User: How does a binder hold on to a patch of greasy helices bordered by positive charges? My target is a galactoside O-acetyltransferase-like protein from Bacteroidota, and the binder is a 67-residue minibinder.

Target: MNTYKLYLISFLLPLIPETRGFSLKRKLYAFAGVILGENVRICSSVKIRGHGIVQIGDNTWIGHNVQIISSSKVVIGKNVDIAPSVYIGTGTHKIDVNGDRAAGEGYSAEVLIDKGTWICTGALILPGTIIKEMCVVAAGAVTSTTFEAFSLIGGVPAKLIKSLKS

Starting design: QDEEDDMQLSEGDLEAIIAMAELVKAIVRKAKAETGSAGSFKVFSDVLPFASGVADELRGILAKKRQ

The predicted pose of the binder on its target:
């Protein structure tokens, strides 16, 4: 993604009603370098930032006040529903108590949210999270590891609650 | 399907977005006229044709709504 183009489109996005003009919003984000499938719906209040890759698959919904910050790669599959106020980020720091700052050397770990998954309100999808297909991430969950397909995931730190396969 | 969603924008919404697209073009033209060496301004070389395309498309939609 191009950070200067993301900055420029940030002047246009607030003028588009929150849940309208989805085709125009896709055109703006594609111009800034976001890789978008067909019929992706992004609310105007969404923030997509960073110089990394963001790829969003067909028919995915990105809800109100969602933040996606990529310094490496975020892949969101097709038919994903992302509820309001979800955070998705790839960047973090090693803890360094021997220096001047606890936030030490920066690093990035990629995030994958696979097809059909539902990310509920206020979840934090932290660097290195891999969520395989058809999962449900409970509201307010904090993820940082790999979760197998058809899982209900919740808590802080997030864990498997149960399999959704019968 | 998505083109129908853009047709749901009000005339006021369309006019505001068009005006902002023209303002972005003016800002970029002024920045390019300055002799600064910032690489970011070279990245904006495709901003003018893109913003013009957006404005022209929306003007077409606005004209269609006024028929």
């Amino acid at each position: 993604m191009n950070t200067y183009k993301l900055y420029l489109i940030s002047f246009l996005l607030p003028l588009i009603p929150e849940t309208r003009g989805f085709s125009l919003k896709r055109k703006l984000y594609a111009f800034a370098g976001v890789i978008l499938g067909e019929n992706v719906r992004i609310c105007s209040s969404v923030k997509i930032r960073g110089h990394g890759i963001v790829q969003i698959g067909d028919n995915t919904w990105i809800g109100h006040n969602v933040q996606i910050i990529s310094s490496s790669k975020v892949v969101i599959g097709k038919n994903v529903d992302i509820a309001p106020s979800v955070y998705i980020g790839t960047g973090t720091h090693k803890i360094d108590v021997n220096g001047d700052r606890a936030a030490g050397e920066g690093y990035s770990a990629e995030v994958l949210i696979d097809k059909g998954t539902w990310i509920c309100t206020g979840a934090l999808i932290l660097p290195g999270t891999i969520i395989k297909e058809m999962c449900v991430v409970a509201a307010g969950a904090v993820t940082s590891t790999t979760f197998e397909a058809f899982s209900l995931i919740g808590g802080v730190p997030a864990k498997l609650i149960k399999s959704l396969k019968s | 399907q998505d083109e129908e969603d853009d047709m749901q924008l009000s005339e006021g919404d369309l006019e505001a977005i068009i005006a902002m697209a023209e303002l972005v073009k003016a800002i970029v033209r002024k920045a390019k006229a300055e002799t600064g060496s910032a690489g970011s301004f070279k990245v904006f070389s495709d901003v003018l044709p893109f913003a013009s395309g957006v404005a022209d498309e929306l003007r077409g939609i606005l004209a269609k709504k006024r028929q």

Expert: It has to cover leucines and phenylalanines while accommodating nearby lysines and arginines. The starting design, our first incumbent, offers hydrophobic side chains from helices 2 and 3 and acidic ones from helices 1 and 3. Every structure and outcome here is computed, and none comes from a measurement.

User: Does swapping binder isoleucine 17 to leucine sacrifice predicted binding strength?

Expert: Yes, predicted strength is sacrificed. Ile17, on helix 2, rests against target Leu15, Ile16 and Leu24, whereas the leucine variant cannot be placed reliably. The two side chains are equal in size, so shape probably matters here.

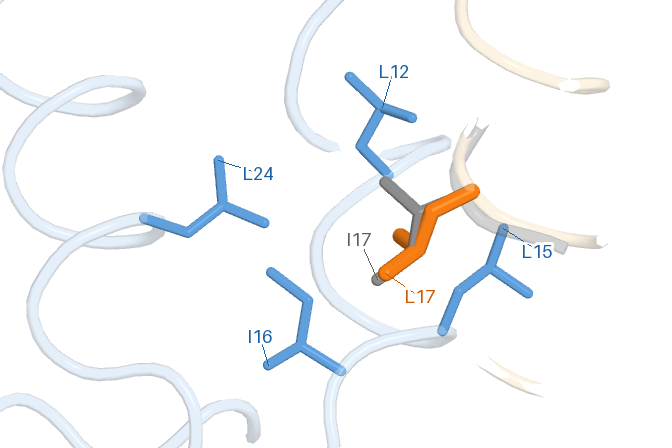
Isoleucine 17 to leucine, with the old side chain gray, the new one orange, and target Leu12, Leu15, Ile16 and Leu24 blue. Dashes in these pictures mark polar contacts in a single prediction; the text counts only contacts that most of the models share.

User: With aspartate 46 to phenylalanine and leucine 58 to phenylalanine, would the modelled binder lose grip?

Expert: Yes, its predicted grip would loosen. On helix 3, Asp46 forms a salt bridge with target Lys5 and touches Phe31, while Leu58 meets target Leu24. With both rings added, the binding mode is uncertain, and neither swap can be blamed alone.

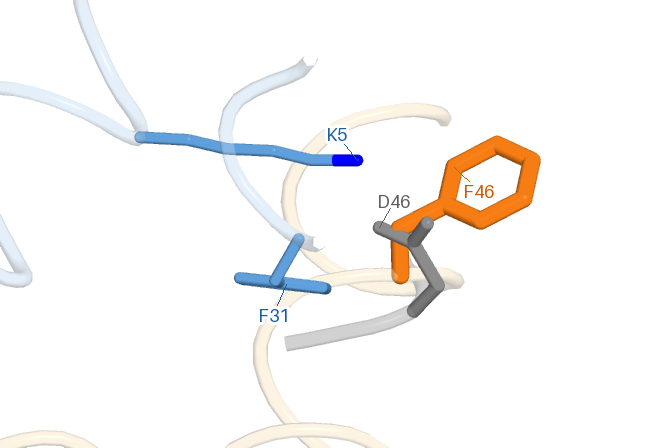
Aspartate 46 to phenylalanine, overlaid on the earlier design's pose, beside target Lys5 and Phe31.

User: Is the predicted effect on affinity of aspartate 2 to threonine plus aspartate 46 to tyrosine positive, negative, or null?

Expert: Negative, as modelled. Asp2, on helix 1, lies against target Ser23 and pairs with Arg26. The variant removes that acid and the one facing target Lys5, and has no dependable pose. Lost charge pairing is a plausible cause.

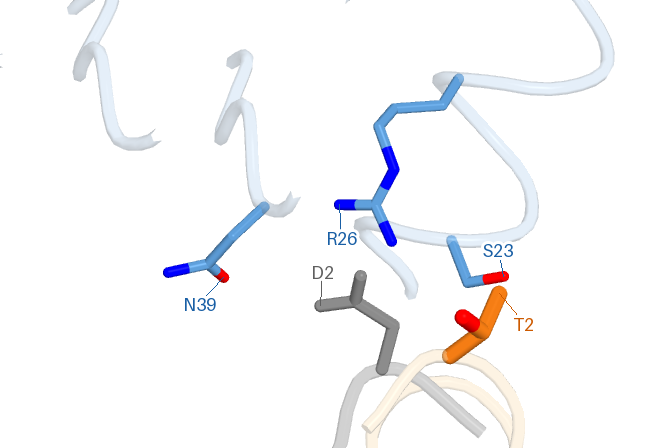
Aspartate 2 to threonine, with target Ser23, Arg26 and Asn39.

User: Is the modelled interaction likely to be reinforced by valine 47 to phenylalanine?

Expert: Yes, it is predicted to be greatly reinforced, and this variant becomes the incumbent. Phe47, on helix 3, meets the same target Leu8 and Phe31 as valine, but its ring probably fills the space more completely. Elsewhere, binder Val24 gains contact with target Phe11, and binder Phe44 leaves target Leu8.

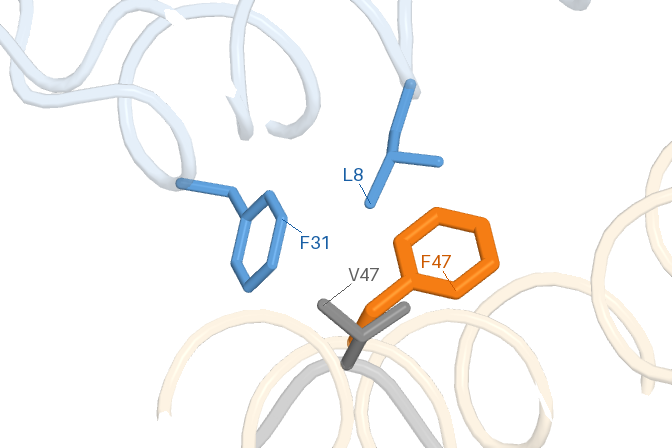
Valine 47 to phenylalanine, with target Leu8 and Phe31.

User: Does phenylalanine 50 to leucine, with glutamate 57 to glutamine, sacrifice computed strength?

Expert: Yes, a great deal of computed strength is lost. In the incumbent's helix 3, Phe50 lies across target Lys27, Leu28 and Phe31, and Glu57 pairs with that lysine. The variant has neither ring nor charge, and its placement is unreliable, so the two effects cannot be separated.

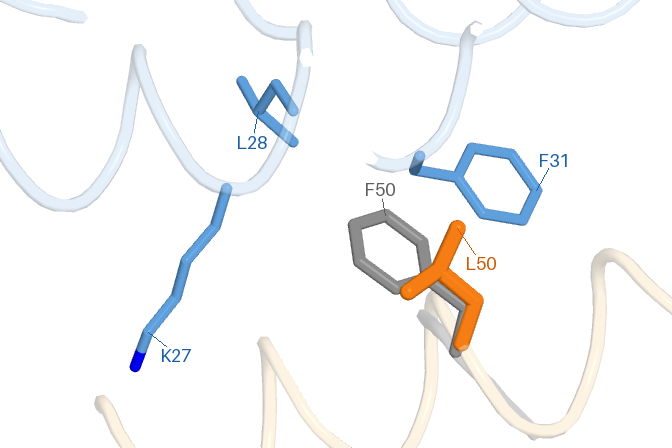
Phenylalanine 50 to leucine, overlaid on the earlier design's pose, beside target Lys27, Leu28 and Phe31.

User: If the methionine 20 to tyrosine variant were made, would it be expected to lose grip?

Expert: Yes, its predicted grip would loosen sharply. Both side chains reach from helix 2 to target Phe11, Leu12 and Leu15, but with tyrosine, binder Val24 loses target Phe11. Flexible methionine may follow this nonpolar surface better than a rigid ring with a hydroxyl.

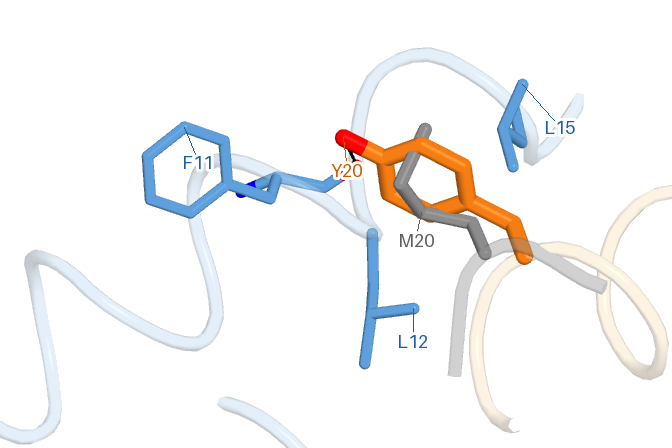
Methionine 20 to tyrosine, with target Phe11, Leu12 and Leu15.

User: Is the computed effect of glutamate 57 to aspartate plus leucine 58 to alanine positive, negative, or null?

Expert: Strongly negative for predicted affinity. Asp57 keeps the salt bridge to target Lys27, but Ala58 no longer reaches target Leu24. Binder Asp2 and Asp5 lose contacts with target Ser23, and Met20 loses target Phe11, although Gln8 gains target Arg20. Lost packing seems a likelier cause than charge, but neither swap is isolated.

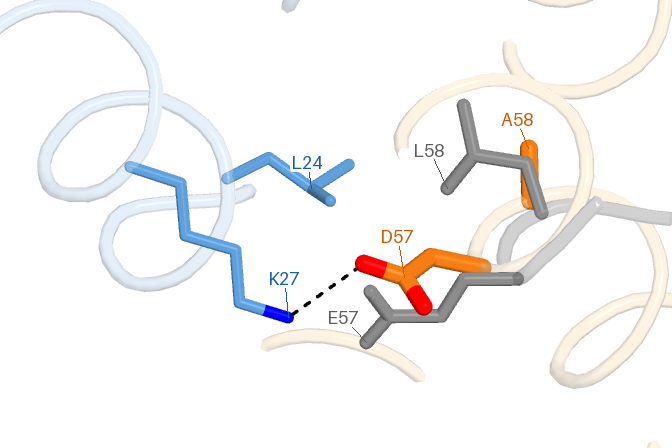
Glutamate 57 to aspartate and leucine 58 to alanine, with target Leu24 and Lys27.

User: Is aspartate 46 to tyrosine, on its own, likely to reinforce the modelled interaction?

Expert: No, the prediction has it badly undermined. Asp46 touches target Lys5 and Phe31 and pairs with the lysine's charge. Tyrosine cannot form that salt bridge, which may be why no convincing complex emerges.

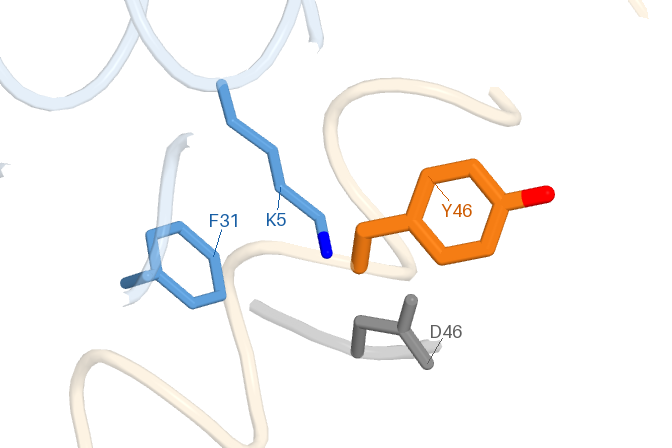
Aspartate 46 to tyrosine, with target Lys5 and Phe31.

User: Does isoleucine 17 to methionine sacrifice predicted strength?

Expert: Yes, predicted strength falls steeply. Isoleucine's fit against target Leu15, Ile16 and Leu24 gives way to an uncertain pose. Since leucine also does worse, this spot seems to prefer a side chain that branches next to the backbone.

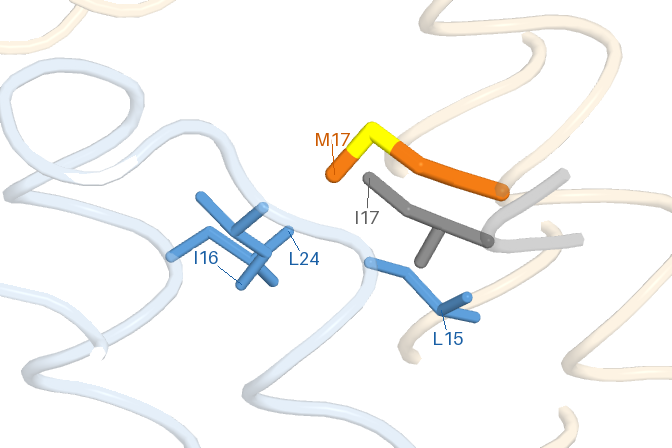
Isoleucine 17 to methionine, with target Leu15, Ile16 and Leu24.

User: Would a variant with valine 24 to leucine and glycine 39 to glutamate lose modelled grip?

Expert: No, its predicted grip would tighten greatly, making it the incumbent. On helix 2, binder Leu24 keeps valine's contact with target Phe11 and adds Leu12. On helix 3, Glu39 grazes target Asn2, where glycine has no consistent partner. Leucine's longer reach may help, as may replacing glycine in a helix, so the credit stays with the pair.

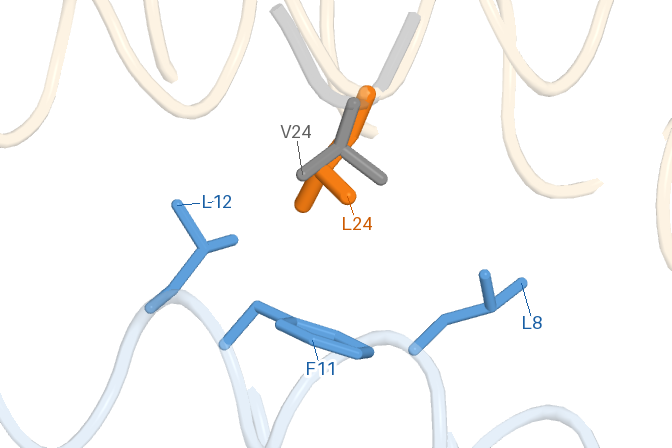
Valine 24 to leucine, with target Leu8, Phe11 and Leu12.

User: Is the predicted effect of methionine 20 to lysine plus leucine 24 to glycine positive, negative, or null?

Expert: Negative for computed affinity. Lys20 still lies along target Phe11, Leu12 and Leu15, but Gly24 only brushes Phe11. Binder Leu23 and Ile27 pick up that ring, and Val54 replaces Leu58 against target Leu24. These shifts apparently fail to offset a missing side chain and a charge on a greasy surface.

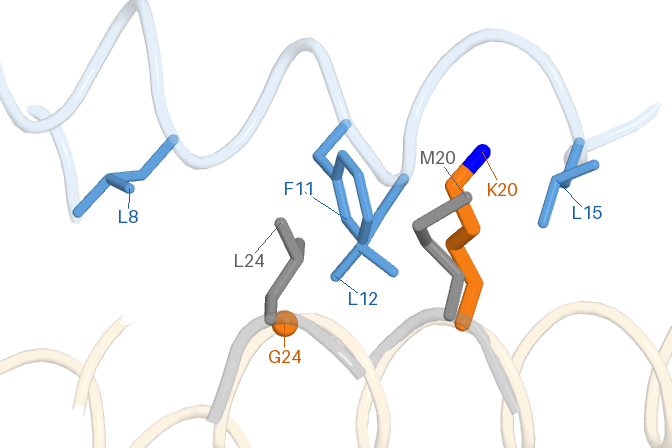
Methionine 20 to lysine and leucine 24 to glycine, with target Leu8, Phe11, Leu12 and Leu15.

User: Is the computed interaction likely to be reinforced by aspartate 46 to asparagine?

Expert: No, it is predicted to be severely undermined. Asparagine loses the salt bridge and only skims target Lys5 and Phe31. Because it is nearly aspartate's size, this points to the negative charge as the useful feature.

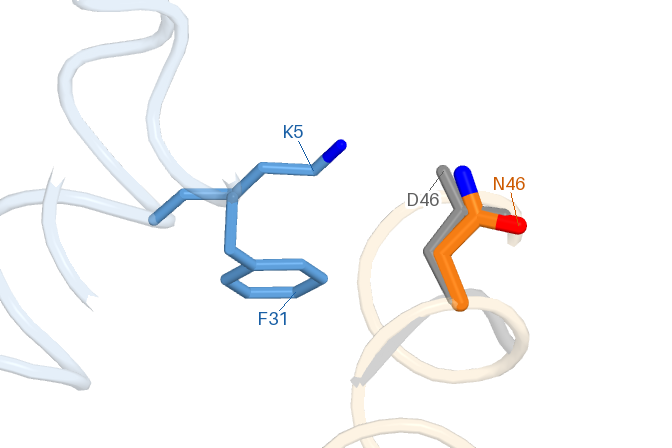
Aspartate 46 to asparagine, with target Lys5 and Phe31.

User: Does aspartate 5 to tyrosine, with valine 43 to tyrosine, sacrifice modelled strength?

Expert: Yes, modelled strength drops heavily. Asp5, on helix 1, touches target Gly21 and Ser23 and hydrogen-bonds to the backbone of Phe22 and Ser23, whereas Tyr5 merely leans on Phe22. On helix 3, Tyr43 keeps valine's contact with target Tyr4 but loses Lys5, and binder Asp46 stops packing against that lysine. Either swap could be responsible.

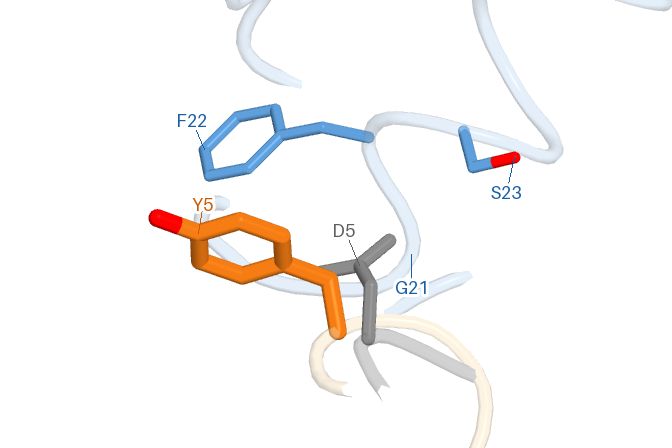
Aspartate 5 to tyrosine, with target Gly21, Phe22 and Ser23.

User: If the aspartate 46 to lysine variant were made, would it lose predicted grip?

Expert: Yes, its grip is expected to loosen. The salt bridge and packing give way to a positive charge close to target Lys5. Repulsion is plausible, though the neutral swaps suggest that losing the acid is costly enough.

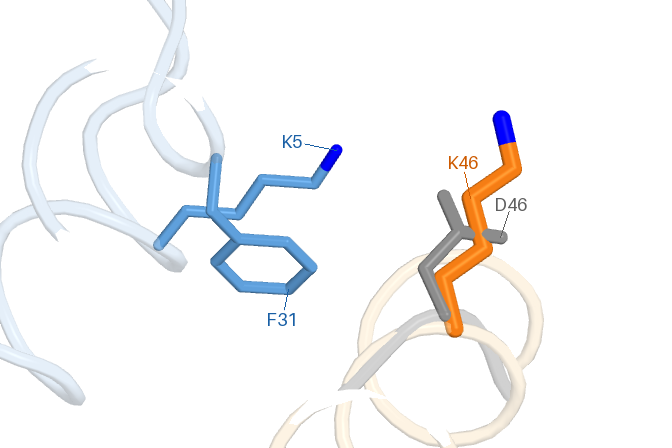
Aspartate 46 to lysine, with target Lys5 and Phe31.

User: Is the modelled effect of glutamine 1 to serine plus serine 40 to leucine positive, negative, or null?

Expert: Positive for predicted affinity, and both swaps join the incumbent. Ser40, on helix 3, hardly reaches target Tyr4, while leucine settles against it. Neither residue at position 1 makes lasting contact with the target, so the new packing is the likelier explanation, though it is not isolated.

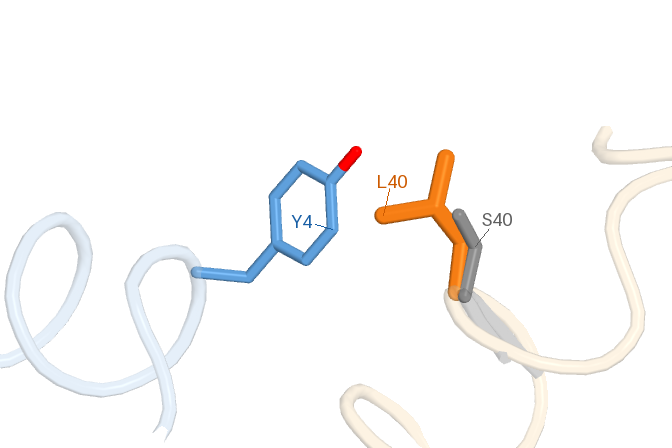
Serine 40 to leucine, with target Tyr4.

User: Are leucine 40 to isoleucine and glutamate 57 to tyrosine likely to reinforce the predicted interaction?

Expert: No, the prediction leaves it about as is, and the incumbent stays. Ile40 still meets target Tyr4, and Tyr57 trades the salt bridge with target Lys27 for packing against it. Binder Asp2 also loses its pairing with that lysine, while Asp6 gains contact with target Ser23 and a hydrogen bond to the backbone of target Leu24. The gains and losses may cancel.

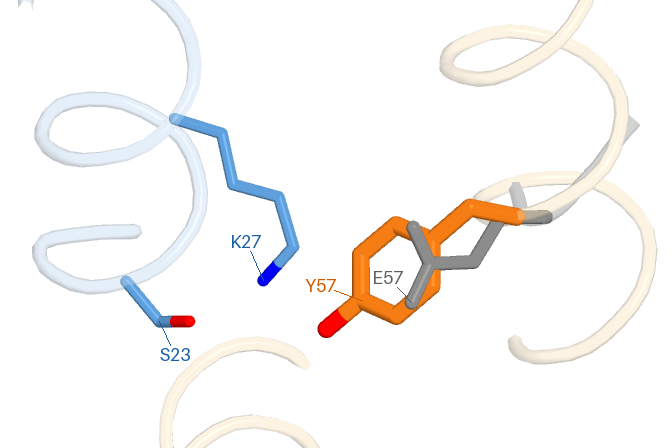
Glutamate 57 to tyrosine, with target Ser23 and Lys27.

User: Does glutamate 39 to valine, with leucine 40 to isoleucine, sacrifice computed strength?

Expert: No, computed strength is roughly preserved, and the incumbent stands. Both positions touch target Tyr4 before and after, suggesting that this edge accepts several shapes. Binder Leu9 gains target Gly21 and Phe44 regains target Leu8, without evident benefit.

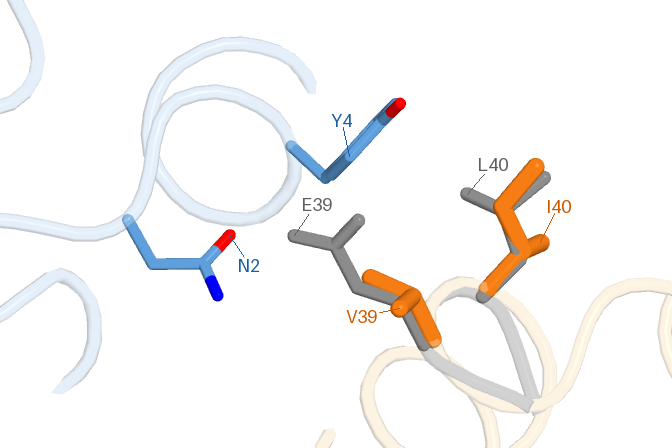
Glutamate 39 to valine and leucine 40 to isoleucine, with target Asn2 and Tyr4.

User: Would the glutamine 8 to leucine variant lose modelled grip?

Expert: No, its predicted grip stays about the same, and the swap is not kept. Gln8, on helix 1, grazes target Arg20, while leucine there makes a backbone hydrogen bond to it. Binder Asp5 and Leu9 gain target Gly21, and Asp5 bonds to the backbone of target Phe22, but Asp2 loses its salt bridge to target Lys27.

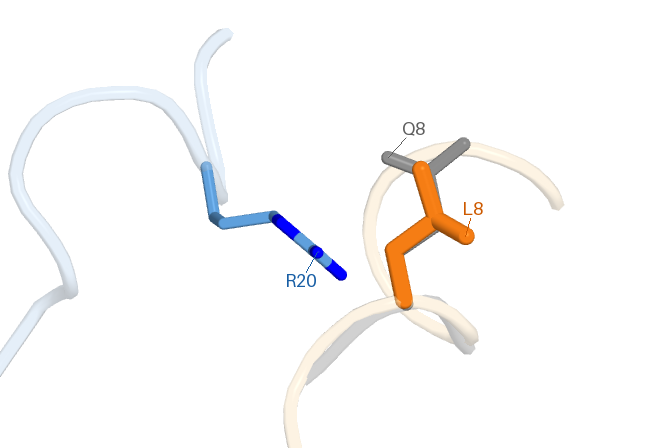
Glutamine 8 to leucine, with target Arg20.

User: Which design ranks highest overall?

Expert: The incumbent carrying Ser1, Leu24, Glu39, Leu40 and Phe47, which is predicted to bind far better than the start, with a confidently modelled interface.

Final design: SDEEDDMQLSEGDLEAIIAMAELLKAIVRKAKAETGSAELFKVFSDFLPFASGVADELRGILAKKRQ

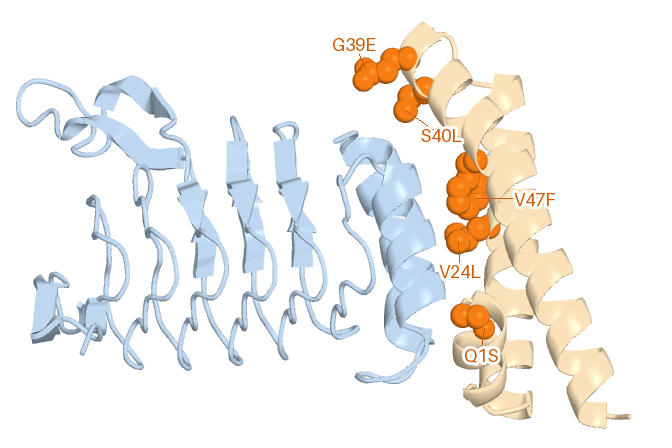
The whole final complex, with the target pale blue, the binder pale orange, and side chains that differ from the start as orange spheres.

User: What does this target want from a binder?

Expert: The predictions favor a closely fitted hydrophobic core. On helix 2, that means Ile17 against target Leu15, Ile16 and Leu24, with flexible Met20 and binder Leu24 over target Phe11 and Leu12. On helix 3, it means aromatic Phe47 and Phe50 around target Phe31, and leucine or isoleucine at 40 against target Tyr4. The evidence for positions 24, 40 and 50 comes from paired swaps.

Around that core, they favor Asp46 opposite target Lys5 and, less certainly, Asp5 hydrogen-bonding to target Ser23. Binder positions 8, 39 and 57 appear more forgiving. The predictions argue against removing the charge at 46, changing the branching at 17, or putting tyrosine at 20. Paired swaps also caution against lysine at 20 and against shrinking the side chains at 24, 50 or 58.